Designing a minibinder against a putative beta-lysine N-acetyltransferase

The binder covered a surface of beta strands and adjoining loops on the putative beta-lysine N-acetyltransferase of Clostridium grantii, where nonpolar side chains and tyrosines lay among a few charged residues. Every structure and outcome described here was predicted by computation, and none was measured in an assay.

The target sequence was: MCEVYKKVFETYHFPIFNEDYIEKTMNQNLIYFSIKNKEKIVSLSSTEMDYTSKSVEMTDFATLSEYRGKGFSVFLLNKMEEEMRQKNFHVAYTIARAVSYGMNITFSKLNYKYAGTLINNTNISGDLESMNVWYKILD

The starting design, a 63-residue minibinder, was: MRLRFRRFLRRDLQRPPDFPEGGVSVRRARDRNGNPITIIEIYDPETDTYLVFIFYDDDDDFL

The two are predicted to dock like this:
């Protein structure tokens, strides 16, 4: 598979990828992390930082379907933790859909602790969707 | 992925004396303006850390 991981992790802000989605999330103290295969982003995620509490949400994980199952989300989460420790953030967390096996497994593999489930019962759509909260105290 | 709820984390609160070690509590409450919130309280004994997550309930979609 393509081996451009190092170069992409050095450029976690993407000025040349000026899509509306990216611009919208970047005004929230976000840092993007991505894995490229040649010129194509195949996996990405972001850190949404809160400087007041020194906490960070590990979020926006997406991997192209043909690239799933290669441990890319675990690799990204490791790099995100390294960056957040360097920036003196103390608590990392995520809010993952309870039915998202890949996300819940990714965080469990990196020793995040399960904190609880947000029960989202009958909402506007009439669907029940629960969200698992995972956290980790960074050293 | 759902629409993002407004959320924040408090690390400056003191653990209640009767809150169990290694405990997690999930409860509903209201903020000072009466808005409904969900509160998750966590005590992590390995780091002696008390965390309070506050989530605004999704009565209305954020969009």
């Amino acid at each position: 598979m393509c081996e451009v991981y190092k170069k992409v992790f050095e450029t976690y802000h993407f000025p040349i990828f000026n899509e509306d989605y990216i611009e919208k999330t970047m005004n929230q103290n976000l840092i993007y992390f991505s894995i490229k295969n040649k010129e194509k982003i195949v996996s990405l995620s972001s850190t949404e930082m809160d400087y007041t509490s020194k906490s960070v949400e590990m979020t926006d994980f997406a991997t192209l379907s043909e690239y799933r199952g290669k441990g890319f989300s675990v690799f990204l989460l490791n790099k995100m933790e390294e960056e957040m420790r360097q920036k003196n953030f103390h608590v990392a967390y995520t809010i993952a859909r309870a039915v998202s096996y890949g996300m819940n497994i990714t965080f469990s593999k990196l020793n995040y602790k399960y904190a609880g489930t947000l029960i989202n019962n009958t909402n506007i759509s009439g669907d029940l969707e629960s969200m698992n909260v995972w956290y980790k105290i960074l050293d | 992925m759902r629409l993002r709820f407004r959320r924040f984390l408090r690390r400056d609160l003191q653990r209640p004396p009767d809150f169990p070690e290694g405990g997690v509590s999930v409860r509903r409450a209201r903020d000072r303006n009466g808005n409904p919130i969900t509160i998750i309280e966590i005590y992590d004994p390995e780091t002696d850390t008390y965390l309070v997550f506050i989530f605004y309930d999704d009565d209305d979609d954020f969009l």

In the starting model, the binder's third and fourth strands laid hydrophobic side chains on this surface, while arginines on its first strand paired with target glutamates. In each round, a script made changes to the template, meaning the best design so far.

Round 1 combined R4Y, I42Y, F53Y and D61F, and predicted binding was weaker. In the template, binder Arg4 formed salt bridges with target Glu48 and Glu57, Ile42 lay against target Ala115 and Tyr135, and Phe53 met target Tyr93. Asp61, in a binder loop, had no regular partner. The variant could not be placed reliably, so lost charge pairing and crowding by the new tyrosines were only possible explanations.

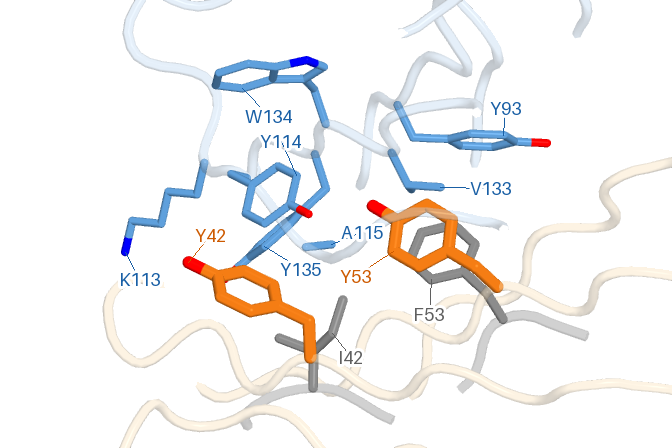
F53Y and I42Y near target Tyr93, Ala115 and Tyr135, with old side chains in gray, new ones in orange and target residues in blue. In every panel, a dashed line is a polar contact in that particular model; the description keeps to bonds found in a majority of the models.

Round 2 tried R11Y alone, which underperformed in silico. Binder Arg11 had rested against target His90 from a loop. A stiff, neutral ring may have been a poor substitute for a flexible, charged chain, but the variant's position was too uncertain to tell.

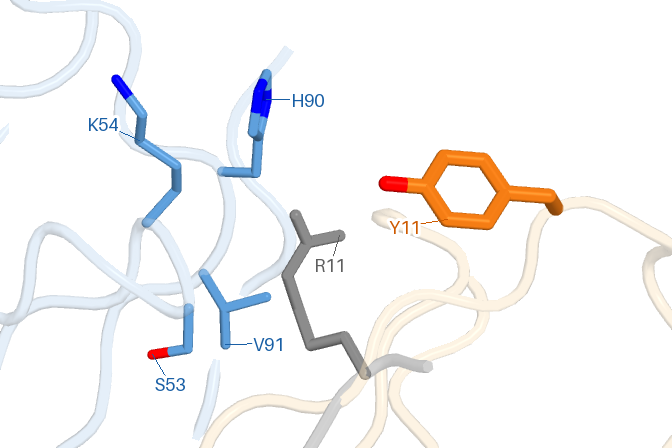
R11Y near target Ser53, His90 and Val91.

With R7K and F53W in round 3, the design was predicted to bind worse. Binder Arg7, on the first strand, had paired with target Glu57 and, like Phe53, touched target Tyr93. Lysine kept the charge with less reach, and tryptophan added bulk. Without a dependable model of the complex, neither could be singled out.

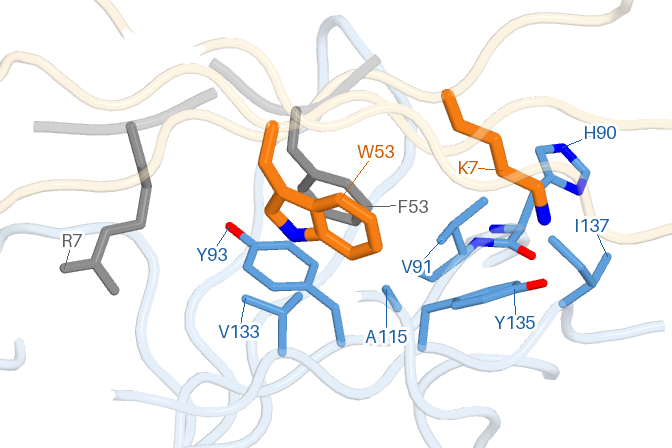
R7K and F53W near target Val91, Tyr93 and Tyr135.

Round 4 paired R7K with F55M, and the modelled interface deteriorated. Besides altering the partner of target Glu57, this removed a fourth-strand ring that had leaned on target Ile95. No clear binding arrangement emerged to show which change mattered.

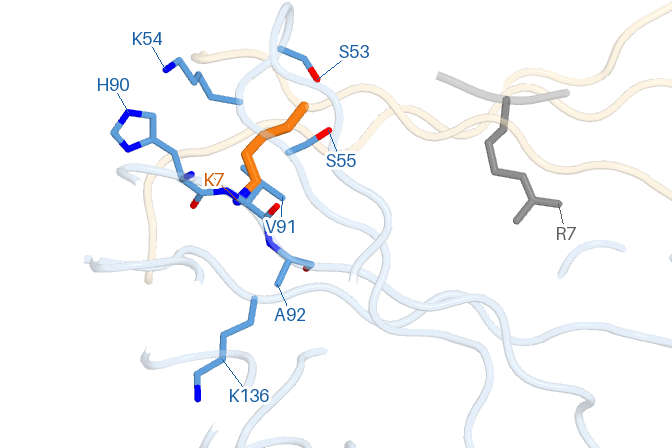
R7K near target Ser55, His90 and Val91.

In round 5, R7L left predicted binding about the same, and the template was retained. Leucine could not form a salt bridge with target Glu57, which suggested that this pairing was dispensable, although the leucine's own contacts remained uncertain.

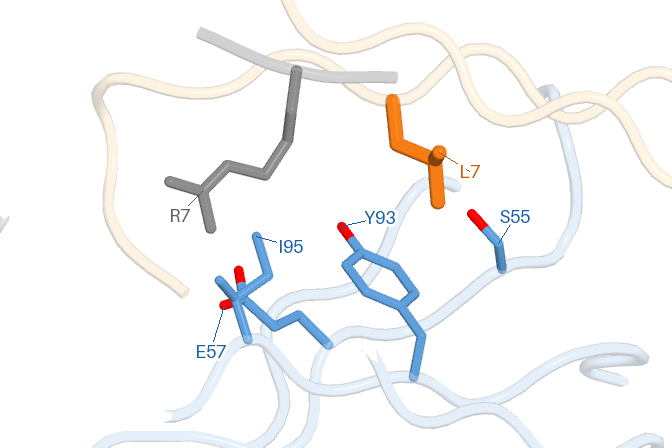
R7L near target Glu57, Tyr93 and Ile95.

Round 6 made the single change F55Y, which was expected to reduce affinity. It added only a hydroxyl to the ring beside target Ile95. Burying a polar group without a hydrogen-bond partner is costly, a plausible explanation that the unsettled model could not confirm.

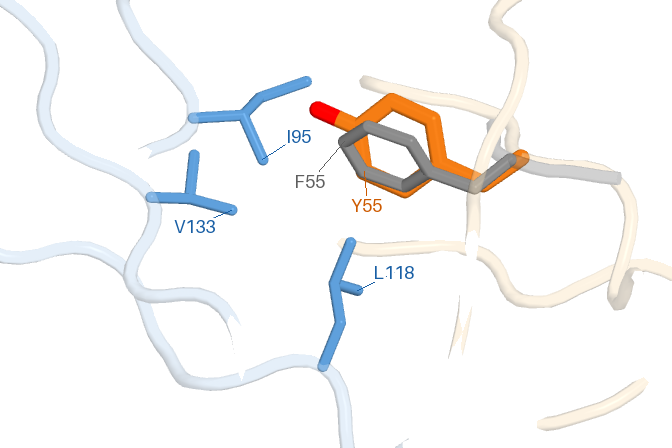
F55Y near target Ile95, Leu118 and Val133.

Round 7 introduced R28I, I40M, L51Y and D59T, and the variant underperformed in silico. Binder Arg28 had hydrogen-bonded to the backbone of target Ile119, something an isoleucine side chain cannot do. Binder Ile40 had touched target Leu118 and Val133, Leu51 had sat among target Val91, Tyr135 and Ile137, and Asp59 had no lasting contact. The new contacts could not be established, and the loss belonged to the set as a whole.

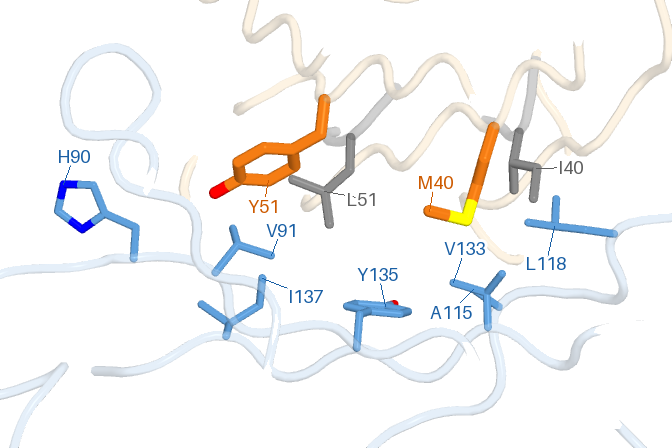
L51Y and I40M near target Val91, Leu118, Val133 and Tyr135.

Round 8 tested F55V, and predicted binding weakened. No trustworthy placement resulted, but the short valine probably could not fill the space beside target Ile95. Together with the tyrosine result, this pointed to a need for a large, fully nonpolar side chain at binder position 55.

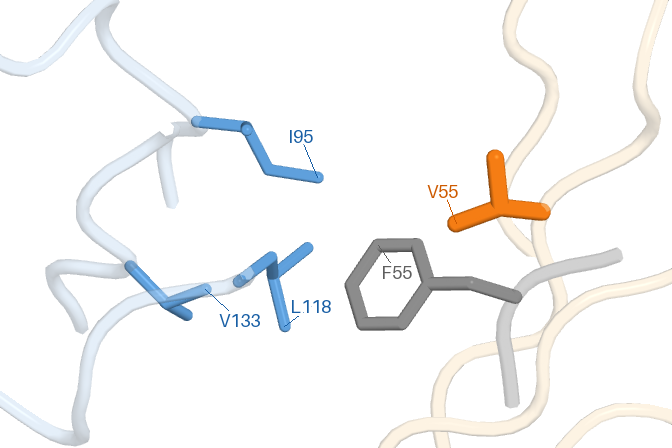
F55V near target Ile95, Leu118 and Val133.

Round 9 brought V24I and I42V, and the modelled interface improved. Binder Val24, in a loop, had touched target Ala115, and the longer isoleucine reached Tyr114 too. On the third strand, the smaller Val42 kept its contacts with target Ala115 and Tyr135. The binder shifted, bringing its Leu9 against target Ser55. Adding a carbon at one position and removing one at the other may have improved the fit around the same alanine. Both changes entered the template.

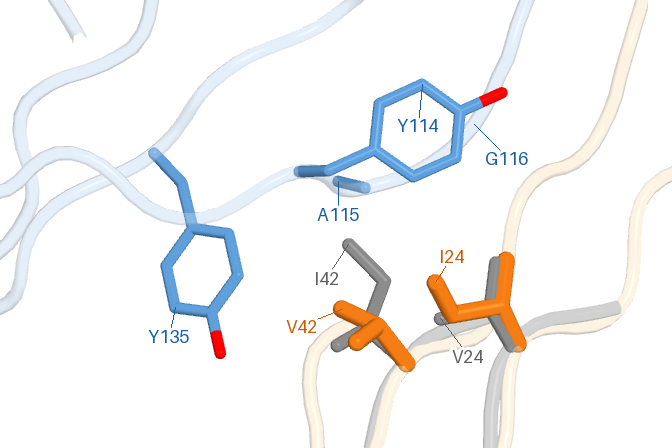
I42V and V24I near target Tyr114, Ala115 and Tyr135.

Round 10 combined R7M, D44P, L51K and F55I, and the design was predicted to bind far worse. Binder Arg7 had paired with target Glu57, while Asp44 had a salt bridge to target Lys113 and a hydrogen bond to Tyr135. Neither replacement could supply such bonds, and proline tends to disrupt strands. Lysine put a charge where binder Leu51 had met target Val91 and Tyr135, and isoleucine replaced a ring that by now touched target Ile95, Leu118 and Val133. Any of these could have contributed, and the complex could not be modelled with confidence.

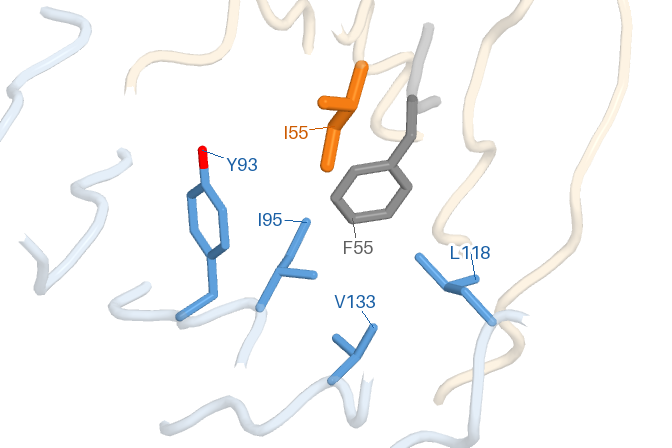
F55I near target Ile95, Leu118 and Val133.

Round 11 tried D61F alone, which outperformed the template in silico and was carried forward. Neither the old nor the new loop residue touched the target consistently, so the contacts did not explain the gain. The same change had been part of the losing set in round 1, a reminder that a group's result need not apply to each member.

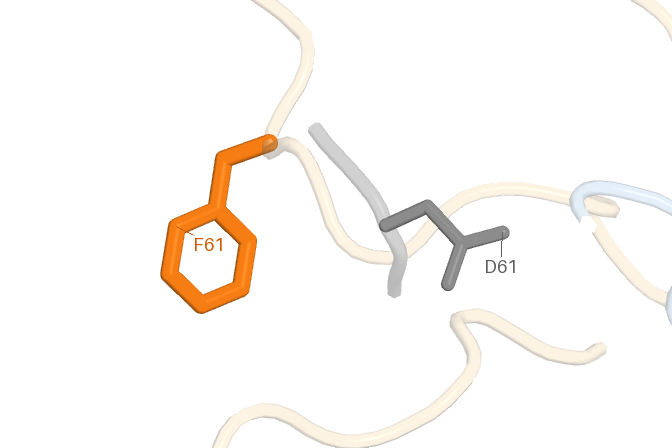
D61F, with no target residue close enough to be drawn.

Round 12 made R7L and L51M, which together were expected to reduce affinity. Binder position 7 gave up target Glu57 and Ile95 for a contact with Tyr93. Met51 kept the leucine's contacts with target Val91 and Tyr135 and added Ile137. Elsewhere, binder Arg11 lost its hydrogen bond to the backbone of target Ser53 and its contact with Val91. These losses may have outweighed the new packing. R7L had been neutral only on an earlier template, so L51M could not simply take the blame.

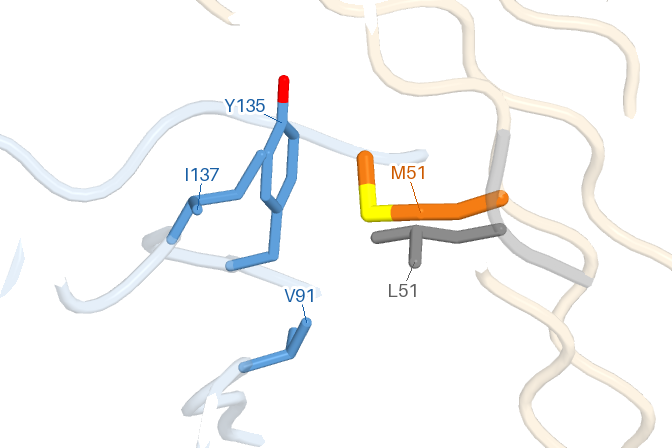
L51M near target Val91, Tyr135 and Ile137.

After L3I, F5V, I24M and E46D in round 13, predicted binding was stronger. On the binder's first strand, Leu3 had lacked a steady partner and Phe5 had only grazed target Leu118. Now Ile3 met target Tyr93 and Ile95, and Val5 met target Ser55 and Tyr93. Binder Met24 lost the isoleucine's contacts, while Asp46 preserved the salt bridge to target Lys113.

The binder also moved. Its Gly23 formed a backbone-to-backbone hydrogen bond with target Ala115, its Arg7 left target Glu57 for His90 and Val91, and its Leu9 lost target Ser55 and Val91. Beta-branched residues such as isoleucine and valine suit strands and may have helped seat this one, though no change was tested alone. All four were kept.

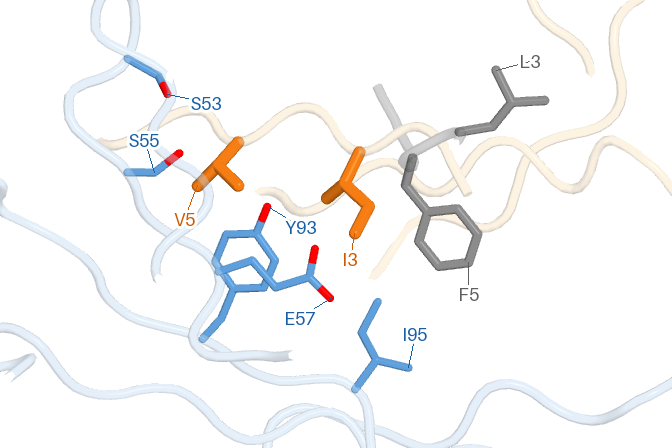
F5V and L3I near target Ser55, Tyr93 and Ile95.

Round 14 tried I3Y and F55I, and the modelled interface deteriorated sharply. Binder Tyr3 held neither of the isoleucine's contacts, and Ile55 kept target Ile95 but lost Leu118 and Val133. The binder shifted so that its Met24 touched target Ala115, while its Gly23 hydrogen bond and the contact between its Arg7 and target Val91 disappeared. The result fitted a preference for phenylalanine at position 55, although I3Y could also have been responsible.

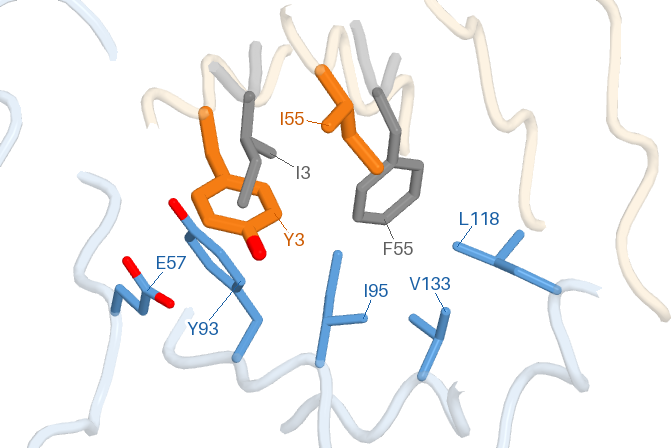
I3Y and F55I near target Tyr93, Ile95, Leu118 and Val133.

Round 15 introduced D60L and F62P, a pair that was expected to enhance affinity. Neither original loop residue had engaged the target steadily. Binder Leu60 now lay against target Leu118, while Pro62 remained without a partner. Between them, Phe61 gained contacts with target Ile119 and Glu129. Binder Arg7 also gained a salt bridge to target Asp139, though Ile3 lost target Ile95. Leucine plausibly anchored the loop, and proline may have stiffened it. Both joined the template.

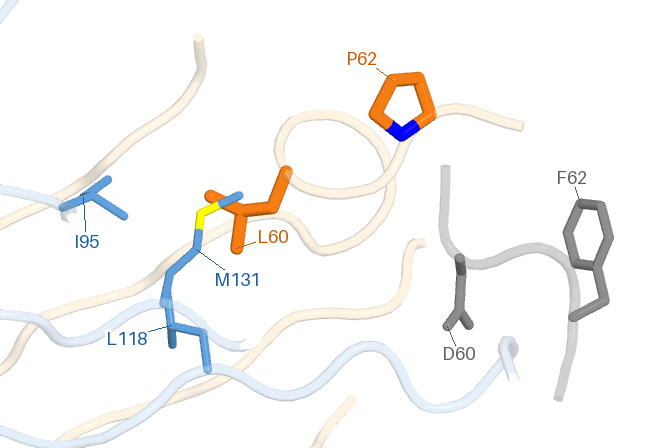
D60L and F62P with target Ile95, Leu118 and Met131.

Round 16 made V5L and F61L, and predicted binding was much weaker. Binder Leu5 kept target Ser55 but exchanged Tyr93 for Val91. Binder Phe61 had spread across target Leu118, Ile119, Asn120, Glu129 and Met131, whereas leucine held none of them. A new contact between binder Ile40 and target Leu118 did not compensate. Losing the broad ring was a likely cause, but its effect could not be separated from that of V5L.

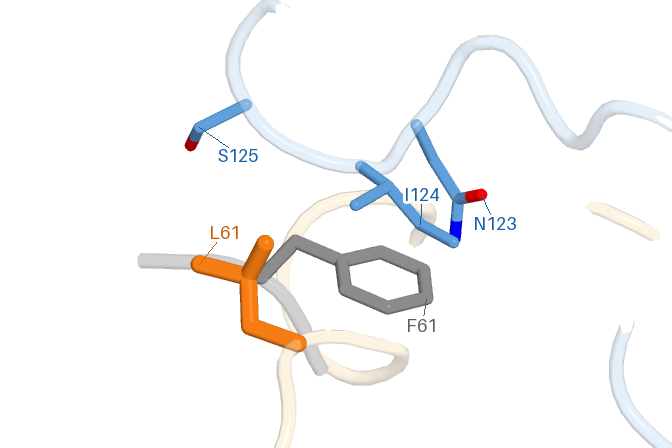
F61L near target Asn123, Ile124 and Ser125.

The best design overall came from round 15 and was predicted to bind far better than the start, with a confidently modelled interface. It carried L3I, F5V, V24M (by way of isoleucine), I42V, E46D, D60L, D61F and F62P.

Its sequence was: MRIRVRRFLRRDLQRPPDFPEGGMSVRRARDRNGNPITIIEVYDPDTDTYLVFIFYDDDLFPL

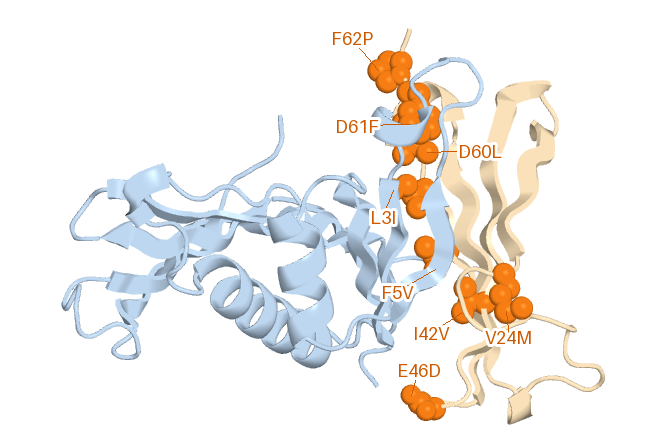
The whole final complex, with the target in pale blue, the binder in pale orange and side chains that differ from the start as orange spheres.

Against this target, the predictions favored a hydrophobic strand face, with binder Ile40, Val42, Leu51, Phe53 and Phe55 covering target Val91, Tyr93, Ile95, Ala115, Leu118, Val133, Tyr135 and Ile137. They also favored compact, branched residues at binder positions 3 and 5 beside target Tyr93, and a loop presenting Leu60 and Phe61 to the patch around target Leu118. Polar contacts completed the preferred interface: binder Asp44 and Asp46 paired with target Lys113, Arg7 paired with target Asp139, and Gly23 and Arg28 hydrogen-bonded to the target backbone.

The clearest thing to avoid was replacing binder Phe55, where both a more polar ring and a smaller side chain weakened predicted binding. Tyrosine at binder position 11 was also disfavored on its own. More tentatively, because they were tested only in combinations, the predictions argued against larger rings at binder position 53, tyrosine at 3 or 42, proline at 44, and replacing Leu51 or Phe61.